The target was an FG-GAP repeat protein from Streptomyces.

Target sequence: MYPGRTLHLESVRAGGGSSGRGGDGVINDFDKDGYGDIAIGTHKADNYTGRVCVWYGSASGPDRSARFTQATTGIADTPEADDAFGSSVSSGDINGDGYRDLAIGVDGEKLGNSPYAGGVEILYGSASGLSGKGSQWFTRSSPGVPGYPAEDDAFGGTVRLRDTDRDGKSDLYVTGNYSSVLLRGSAAGVTVQRAMTVDGDIIPGMLQ

Starting nanobody, numbered sequentially along the chain: EVQLVESGGGLVQAGGSLRLSCVASGIDDPDGQMAWYRQPPGNERDWVATIFRDAADYADSVKGRFTVSRDNAKNTLYLQMNSLEPEDTATYYCWDNYYRIWGQGTLVTVSS

A model of the two together, with the target as the first chain:
Amino acid sequence: MYPGRTLHLESVRAGGGSSGRGGDGVINDFDKDGYGDIAIGTHKADNYTGRVCVWYGSASGPDRSARFTQATTGIADTPEADDAFGSSVSSGDINGDGYRDLAIGVDGEKLGNSPYAGGVEILYGSASGLSGKGSQWFTRSSPGVPGYPAEDDAFGGTVRLRDTDRDGKSDLYVTGNYSSVLLRGSAAGVTVQRAMTVDGDIIPGMLQ
Amino acid sequence: EVQLVESGGGLVQAGGSLRLSCVASGIDDPDGQMAWYRQPPGNERDWVATIFRDAADYADSVKGRFTVSRDNAKNTLYLQMNSLEPEDTATYYCWDNYYRIWGQGTLVTVSS
């Protein structure tokens, strides 16, 4: 466990429990208490249903935790095998309120008759930390999201939050096998206005 | 059961105003994200405005003319539409992000 340290991102696709690292992770301040908090996605947990665990920092190190799954109130859909909730995580301030927010890939999500079509869940920070309240769910079926749901698209395989237009609000980059998508941050959360299809796998310079 | 019911649509001349309402039953997250979308005849559903906590955001095509608001005591989302143009003609839909549900829509027709 690496409380108070920058998580090492080279192992973002590693299985839970291998070499002591459980998957994708980020450090940020989700409850704005000035101490670093840790979110770790473990997409192989619970027969590839997946989960995200958060440890909130304090003056004496991490001292409380929360667990999020697709069964958590406000988080989209029913947990099913192979959904891989937490397959990728990234943090940033999407709505500009100073609380750090969390993007969560769910790249195994089935949509209608399209297995592994994928999706992305967004959790917003607050004084109480992250919760399912006010969360957003995006898939290729969401109005304004470029593309269409298709088998093995794996939308949400990589998620990254970065302020690409320097408006002080993190924008959301989401990979899929057909194309990648950039969605904008706004005061009211992630918006589909000015959504872009991105040629290639990753926009150059997209970092945590 | 959670339900969204829109009202307030109708026929209006260009330059006019309308106020749409969306009455929500069974909502238990007054800070949650709600939105208005619209579907012009023969077209896909387009985003119009979103409210989340105390903040709102608008599509560029309506910014400055439309205002989204809500009254949590009445469980009602509003869309005040001013300076209406024929291009605003559409069926307007209310969306609640927490429950992932749509209303049935209310038709707005803007004539010249």

Every structure and outcome here was computed rather than measured in an assay.

## Step 1: F52W

F52W likely made a far poorer binder than the starting design, which remained the incumbent. F52, in the binder's CDR2, had rested against target Y124, G134 and A188. The tryptophan variant could not be placed reliably, leaving no contacts to explain the loss.

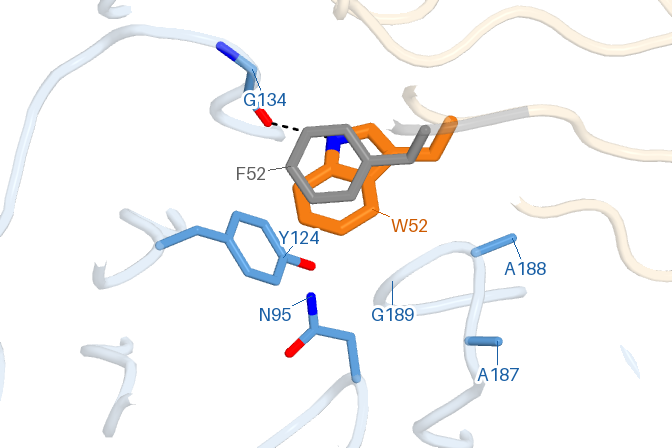
F52W near target Y124, G134 and A188, with the old side chain gray, the new one orange and target residues blue. Only one of the repeated predictions is pictured each time, with dashes for its possible hydrogen bonds; the discussion ignores those that don't recur across predictions.

## Step 2: F52W and R100S

The F52W/R100S variant was compared with the incumbent, and its predicted binding was judged better. In a shifted pose, W52 lay against target N95, Y124, A188 and G189 and hydrogen-bonded to the G134 backbone. In CDR3, R100 had contacted target A76 and W137 and formed a salt bridge with E121, whereas serine only grazed W137. Since F52W alone had fared badly, removing the arginine may have allowed a pose that accommodated tryptophan. Both substitutions were carried forward.

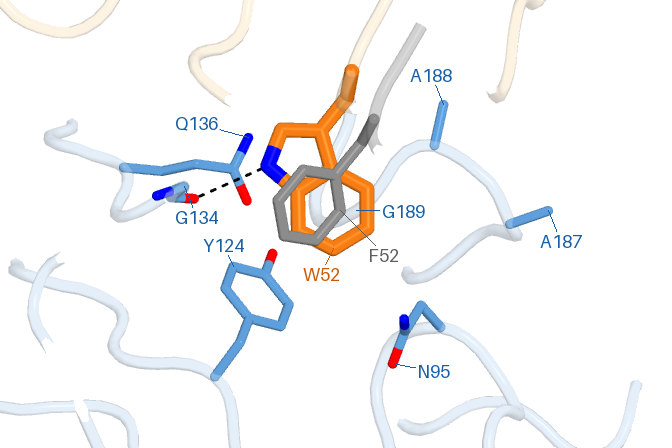
F52W among target N95, Y124, G134, A188 and G189.

## Step 3: A56T

The A56T variant's predicted engagement with the target remained about steady, and the incumbent stayed. Neither side chain made a lasting contact from this CDR2 position. The salt bridge between binder R53 and target D97 disappeared at no evident cost.

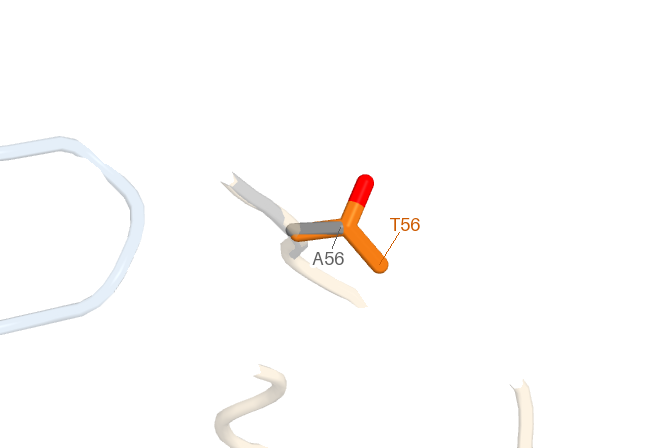
A56T, with no target residue close enough to draw.

## Step 4: R53T and Y98V

Modelled engagement of the target by the R53T/Y98V variant waned sharply, and no reliable pose emerged. R53 in CDR2 had paired with target D97. Y98 in CDR3 had lain along target G74, I75 and A76, hydrogen-bonding to the I75 backbone. The short, branched replacements may have lacked the necessary reach, but their effects could not be separated.

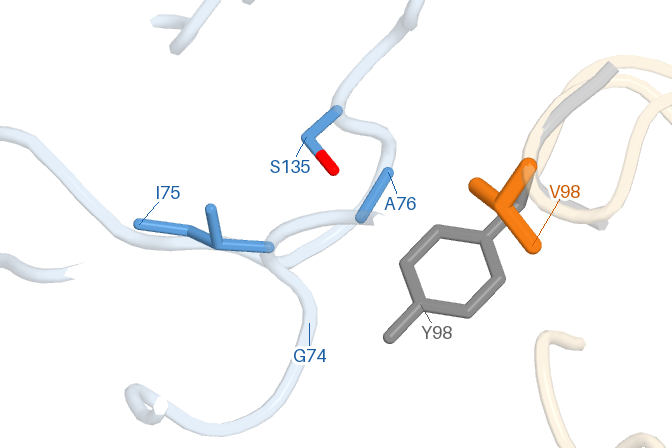
Y98V laid onto the earlier design's pose, beside target G74, I75, A76 and S135.

## Step 5: W52F

Compared with the incumbent, W52F produced looser predicted binding. Phenylalanine still met target Y124, A188 and G189, but it lost N95 and, lacking the indole NH, touched G134 without a hydrogen bond. Binder A55 also lost contact with target A188. This reversion indicated that tryptophan itself contributed once S100 was present, and W52 stayed.

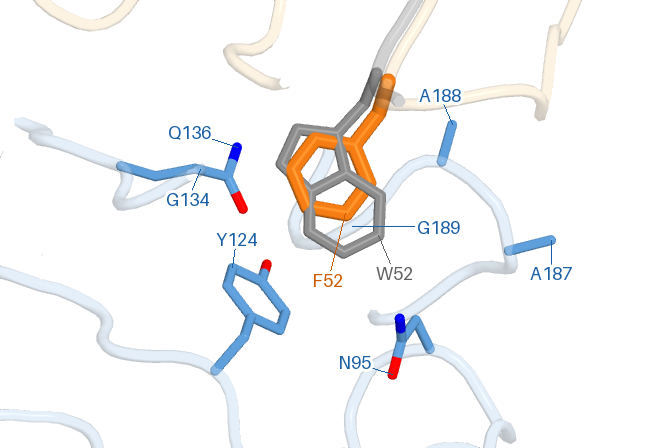
W52F among target N95, Y124, G134, A188 and G189.

## Step 6: A55E

For the A55E variant, the interface was predicted to bind about the same, and the substitution was not kept. Glutamate touched target A187 and A188 from CDR2 just as alanine had, with no partner for its charge. Binder Q33 lost a hydrogen bond to the target A188 backbone.

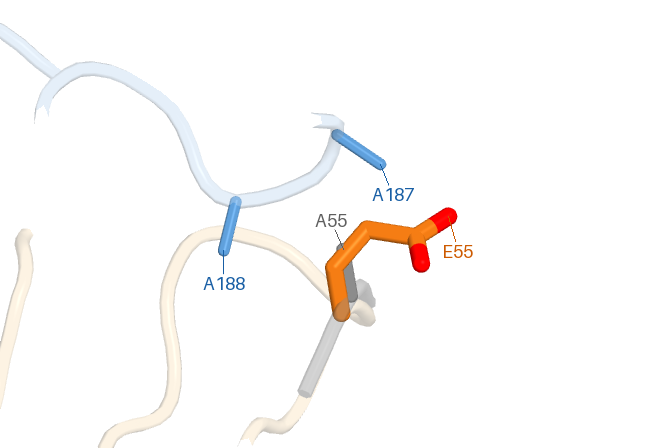
A55E beside target A187 and A188.

## Step 7: Y98W and S100L

Y98W with S100L was predicted to make a far poorer binder than the incumbent. Y98 had covered the target's G74–A76 loop, while S100 had only brushed target W137. Enlarging both CDR3 side chains may have crowded this region, but with no dependable pose, neither could be singled out.

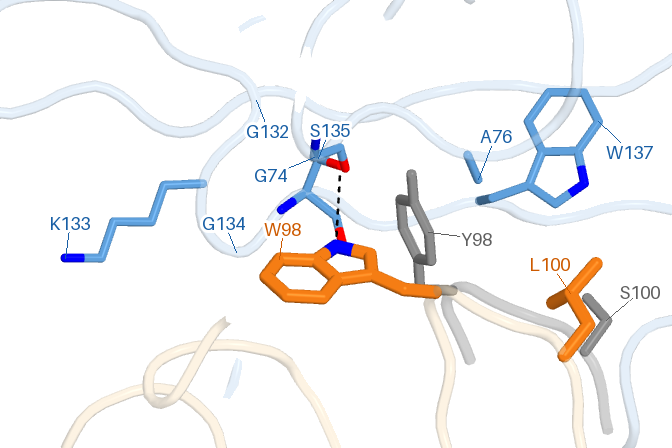
Y98W and S100L near target G74, A76, S135 and W137.

## Step 8: D29E

The D29E variant was set against the incumbent, and its computed binding was judged worse. D29 in CDR1 had contacted target K133 and hydrogen-bonded to the G134 backbone, whereas glutamate merely grazed target G74. Binder R53 also lost its salt bridge, and binder Y98 its hydrogen bond. With charge unchanged, the extra methylene probably spoiled a fit that depended on length.

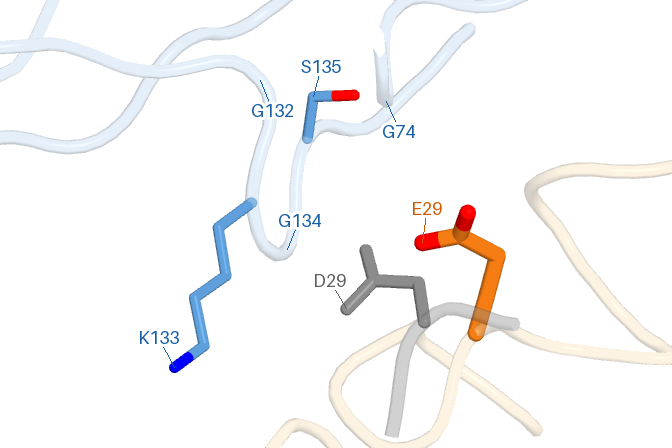
D29E near target G74, K133 and G134.

## Step 9: D31E and R53P

The D31E/R53P variant's predicted engagement with the target faded greatly, and its placement was uncertain. D31 in CDR1 had touched target K133, and R53 had paired with target D97. Proline removed that positive charge and may have distorted CDR2, although D31E could also have contributed.

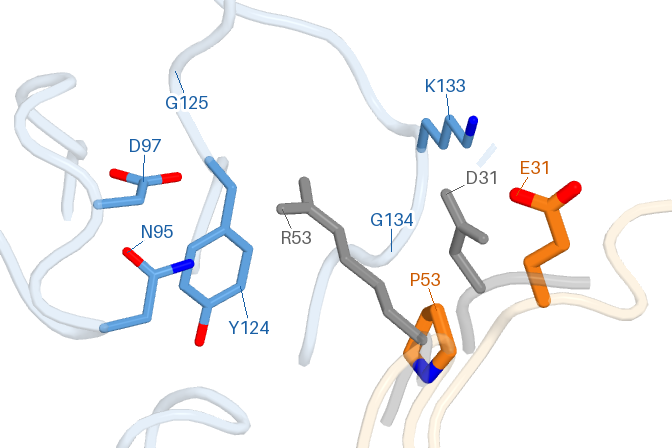
D31E and R53P near target D97, Y124, K133 and G134.

## Step 10: Y98F

Predicted engagement of the target by the Y98F variant persisted essentially unchanged, so the incumbent stayed. Phenylalanine kept the contacts with target G74, I75 and A76 but lost the hydrogen bond to the I75 backbone. Tyrosine's hydroxyl therefore seemed to add little.

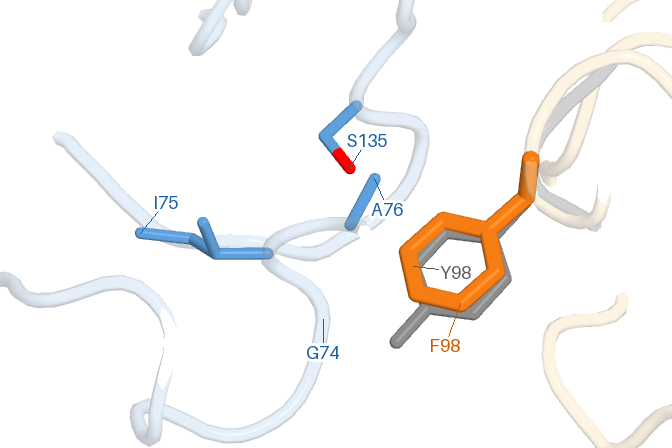
Y98F beside target G74, I75, A76 and S135.

## Step 11: W52L and R53Q

Relative to the incumbent, W52L with R53Q produced looser modelled binding. Leucine touched target Y124, G134, Q136 and A188 but lacked tryptophan's hydrogen bond and its reach to N95 and G189. Q53 rested on target G134 instead of pairing with D97. Binder D29 also lost its hold on target K133 and G134, so the damage appeared to spread beyond the two substitutions.

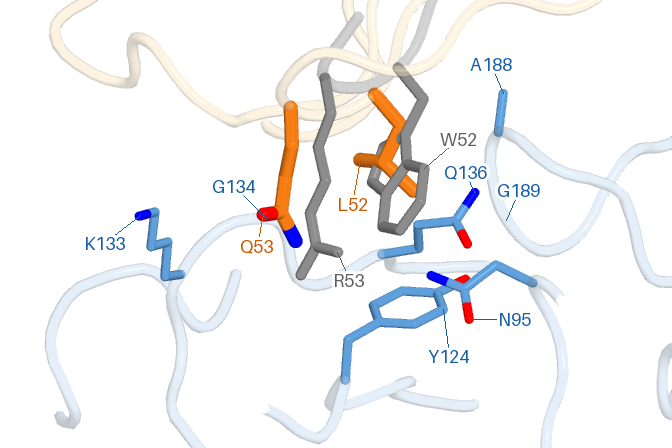
W52L and R53Q among target Y124, G134, Q136 and A188.

## Step 12: D29T and D31K

For the D29T/D31K variant, the interface was predicted to bind far worse. Both aspartates had touched target K133, and D29 had hydrogen-bonded to target G134, but neither replacement held a steady contact. Removing two negative charges and adding a positive one beside a target lysine was plausibly unfavorable, though each substitution's share was unknown.

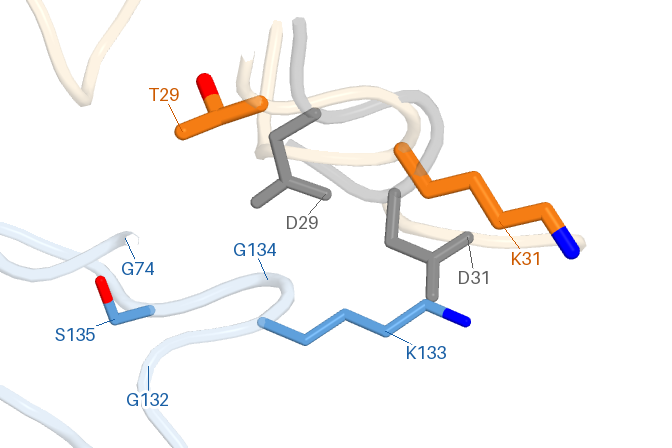
D29T and D31K near target G132, K133 and G134.

## Step 13: D28T and P30G

D28T with P30G was predicted to make a better binder than the incumbent, and both were carried forward. Neither CDR1 position had a persistent target contact before or after, so contacts did not explain the gain. A more flexible or less acidic loop may have helped binder D29 and D31 settle against target K133.

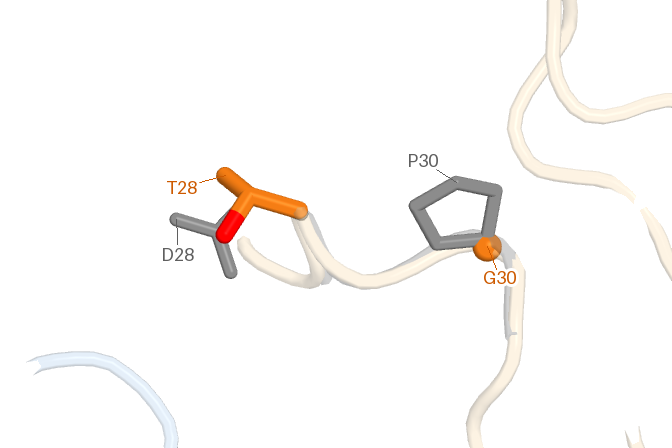
D28T and P30G, with no target residue near enough to show.

## Step 14: R53E and Y98F

The R53E/Y98F variant was compared with the new incumbent, and its predicted binding was judged far worse. No trustworthy pose was found. Y98F had been tolerated against the target's G74–A76 loop in step 10, which pointed to R53E. Glutamate would be expected to repel target D97, the arginine's former partner.

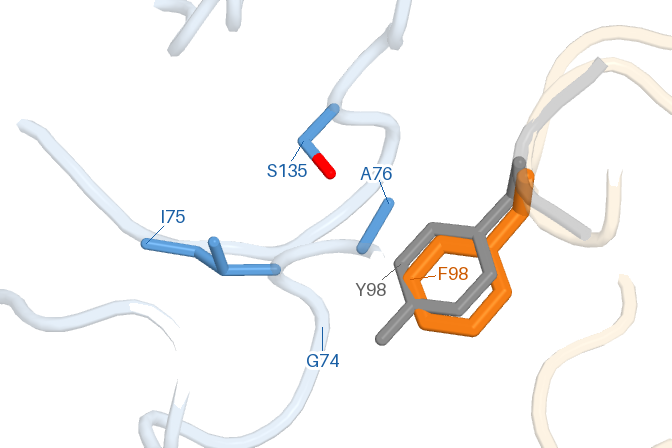
Y98F near target G74, I75, A76 and S135.

## Step 15: D31Y and D54G

The D31Y/D54G variant's modelled engagement remained roughly steady, and neither substitution was kept. Tyrosine still touched target K133 but gave up the salt bridge that D31 had made in this incumbent. Binder position 54 had no lasting contact either way. Changes elsewhere may have balanced out: binder D29 lost its hydrogen bond to target G134, for example, while framework Y37 gained one to the target P143 backbone.

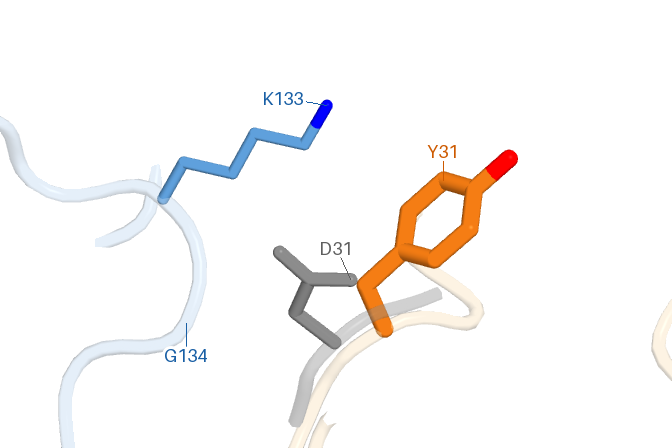
D31Y beside target K133 and G134.

## Step 16: Y98K

Predicted engagement of the target by the Y98K variant intensified, and it became the incumbent. Lysine gave up tyrosine's contacts with target I75 but still lay against G74 and A76. It also hydrogen-bonded to target S135 and to the backbones of G74 and G132. Its flexible chain and terminal amine probably suited this cluster of oxygen atoms better than a rigid ring did.

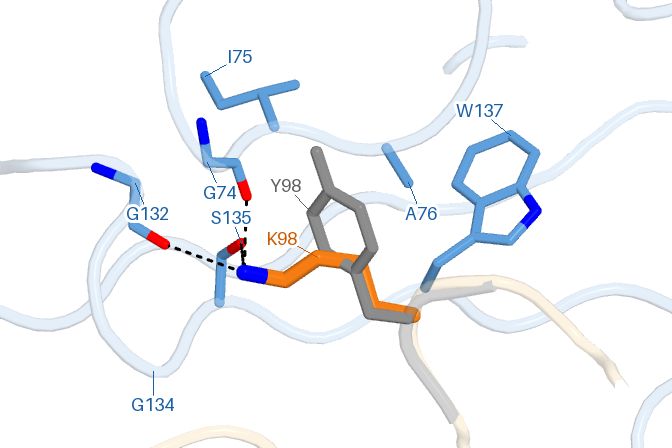
Y98K among target G74, A76, G132 and S135.

## Step 17: D29H

Against the incumbent, D29H produced looser predicted binding. Histidine lost aspartate's contacts with target K133 and G134 and formed no stable replacements. Binder K98 also let go of target G132 and S135, suggesting that D29 had helped position the lysine.

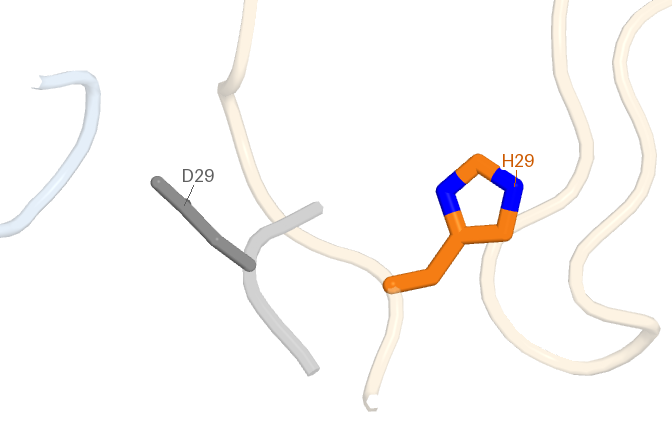
D29H, with the old binder laid onto the new pose and no target residue close enough to draw.

## Step 18: W52V

For the W52V variant, the interface was predicted to bind far worse. Of tryptophan's target partners N95, Y124, G134, A188 and G189, valine retained only A188. Binder Q33 lost its hydrogen bond to the target V190 backbone, and binder R53 its salt bridge. Valine was probably too small to span this patch.

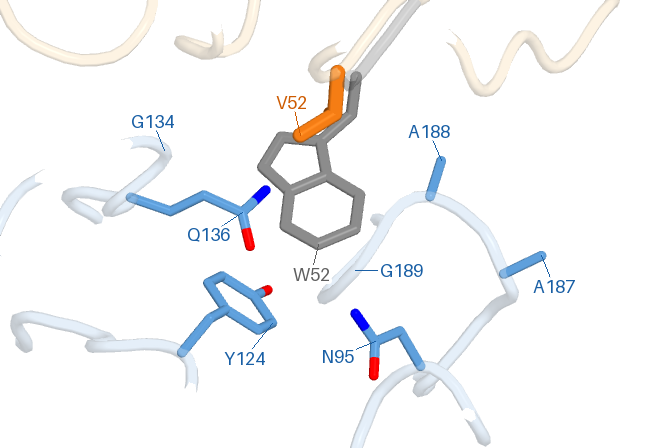
W52V among target N95, Y124, G134, A188 and G189.

## The final design and what the target wants

The best design came from step 16 and carried D28T, P30G, F52W, Y98K and R100S. It was predicted to bind far better than the start, with a confidently modelled interface.

Final sequence: EVQLVESGGGLVQAGGSLRLSCVASGITDGDGQMAWYRQPPGNERDWVATIWRDAADYADSVKGRFTVSRDNAKNTLYLQMNSLEPEDTATYYCWDNKYSIWGQGTLVTVSS

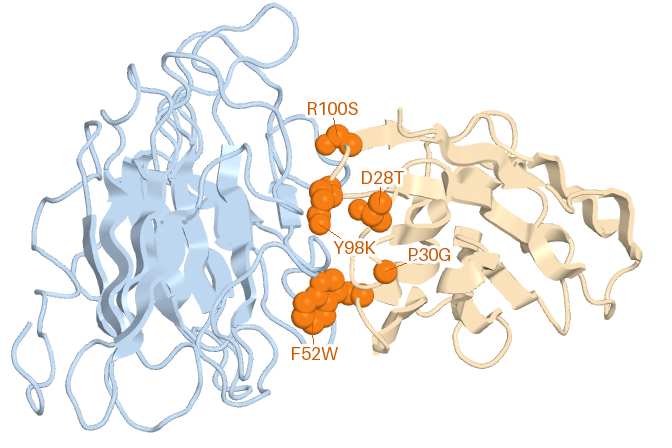
The final complex, with the target pale blue, the binder pale orange and side chains that differ from the start as orange spheres.

The predictions favored a binder that hydrogen-bonded to the backbone of the target's loops. Binder position 52 did best with tryptophan, which covered the patch around target Y124 and A188 while bonding to G134, but it helped with serine at binder position 100 and hurt with arginine there. Position 98 favored lysine's long hydrogen-bond donor over tyrosine. Position 29 favored aspartate beside target K133 and G134, and position 53 arginine facing target D97, although R53 was never substituted alone. T28 and G30 helped as a pair without steady contacts.

Several binder residues that were never varied also carried the final interface. Q33 and N97 made hydrogen bonds along target Q136 and W137, W47 met target Q193, and Y37, W95 and W102 gathered around target P143.

The predictions argued against smaller side chains at binder position 52, longer or bulkier ones at 29, and enlarging 98 and 100 together. Paired substitutions also suggested avoiding like charges opposite target D97 or K133. The changes tried at binder positions 54 to 56 offered no predicted gain.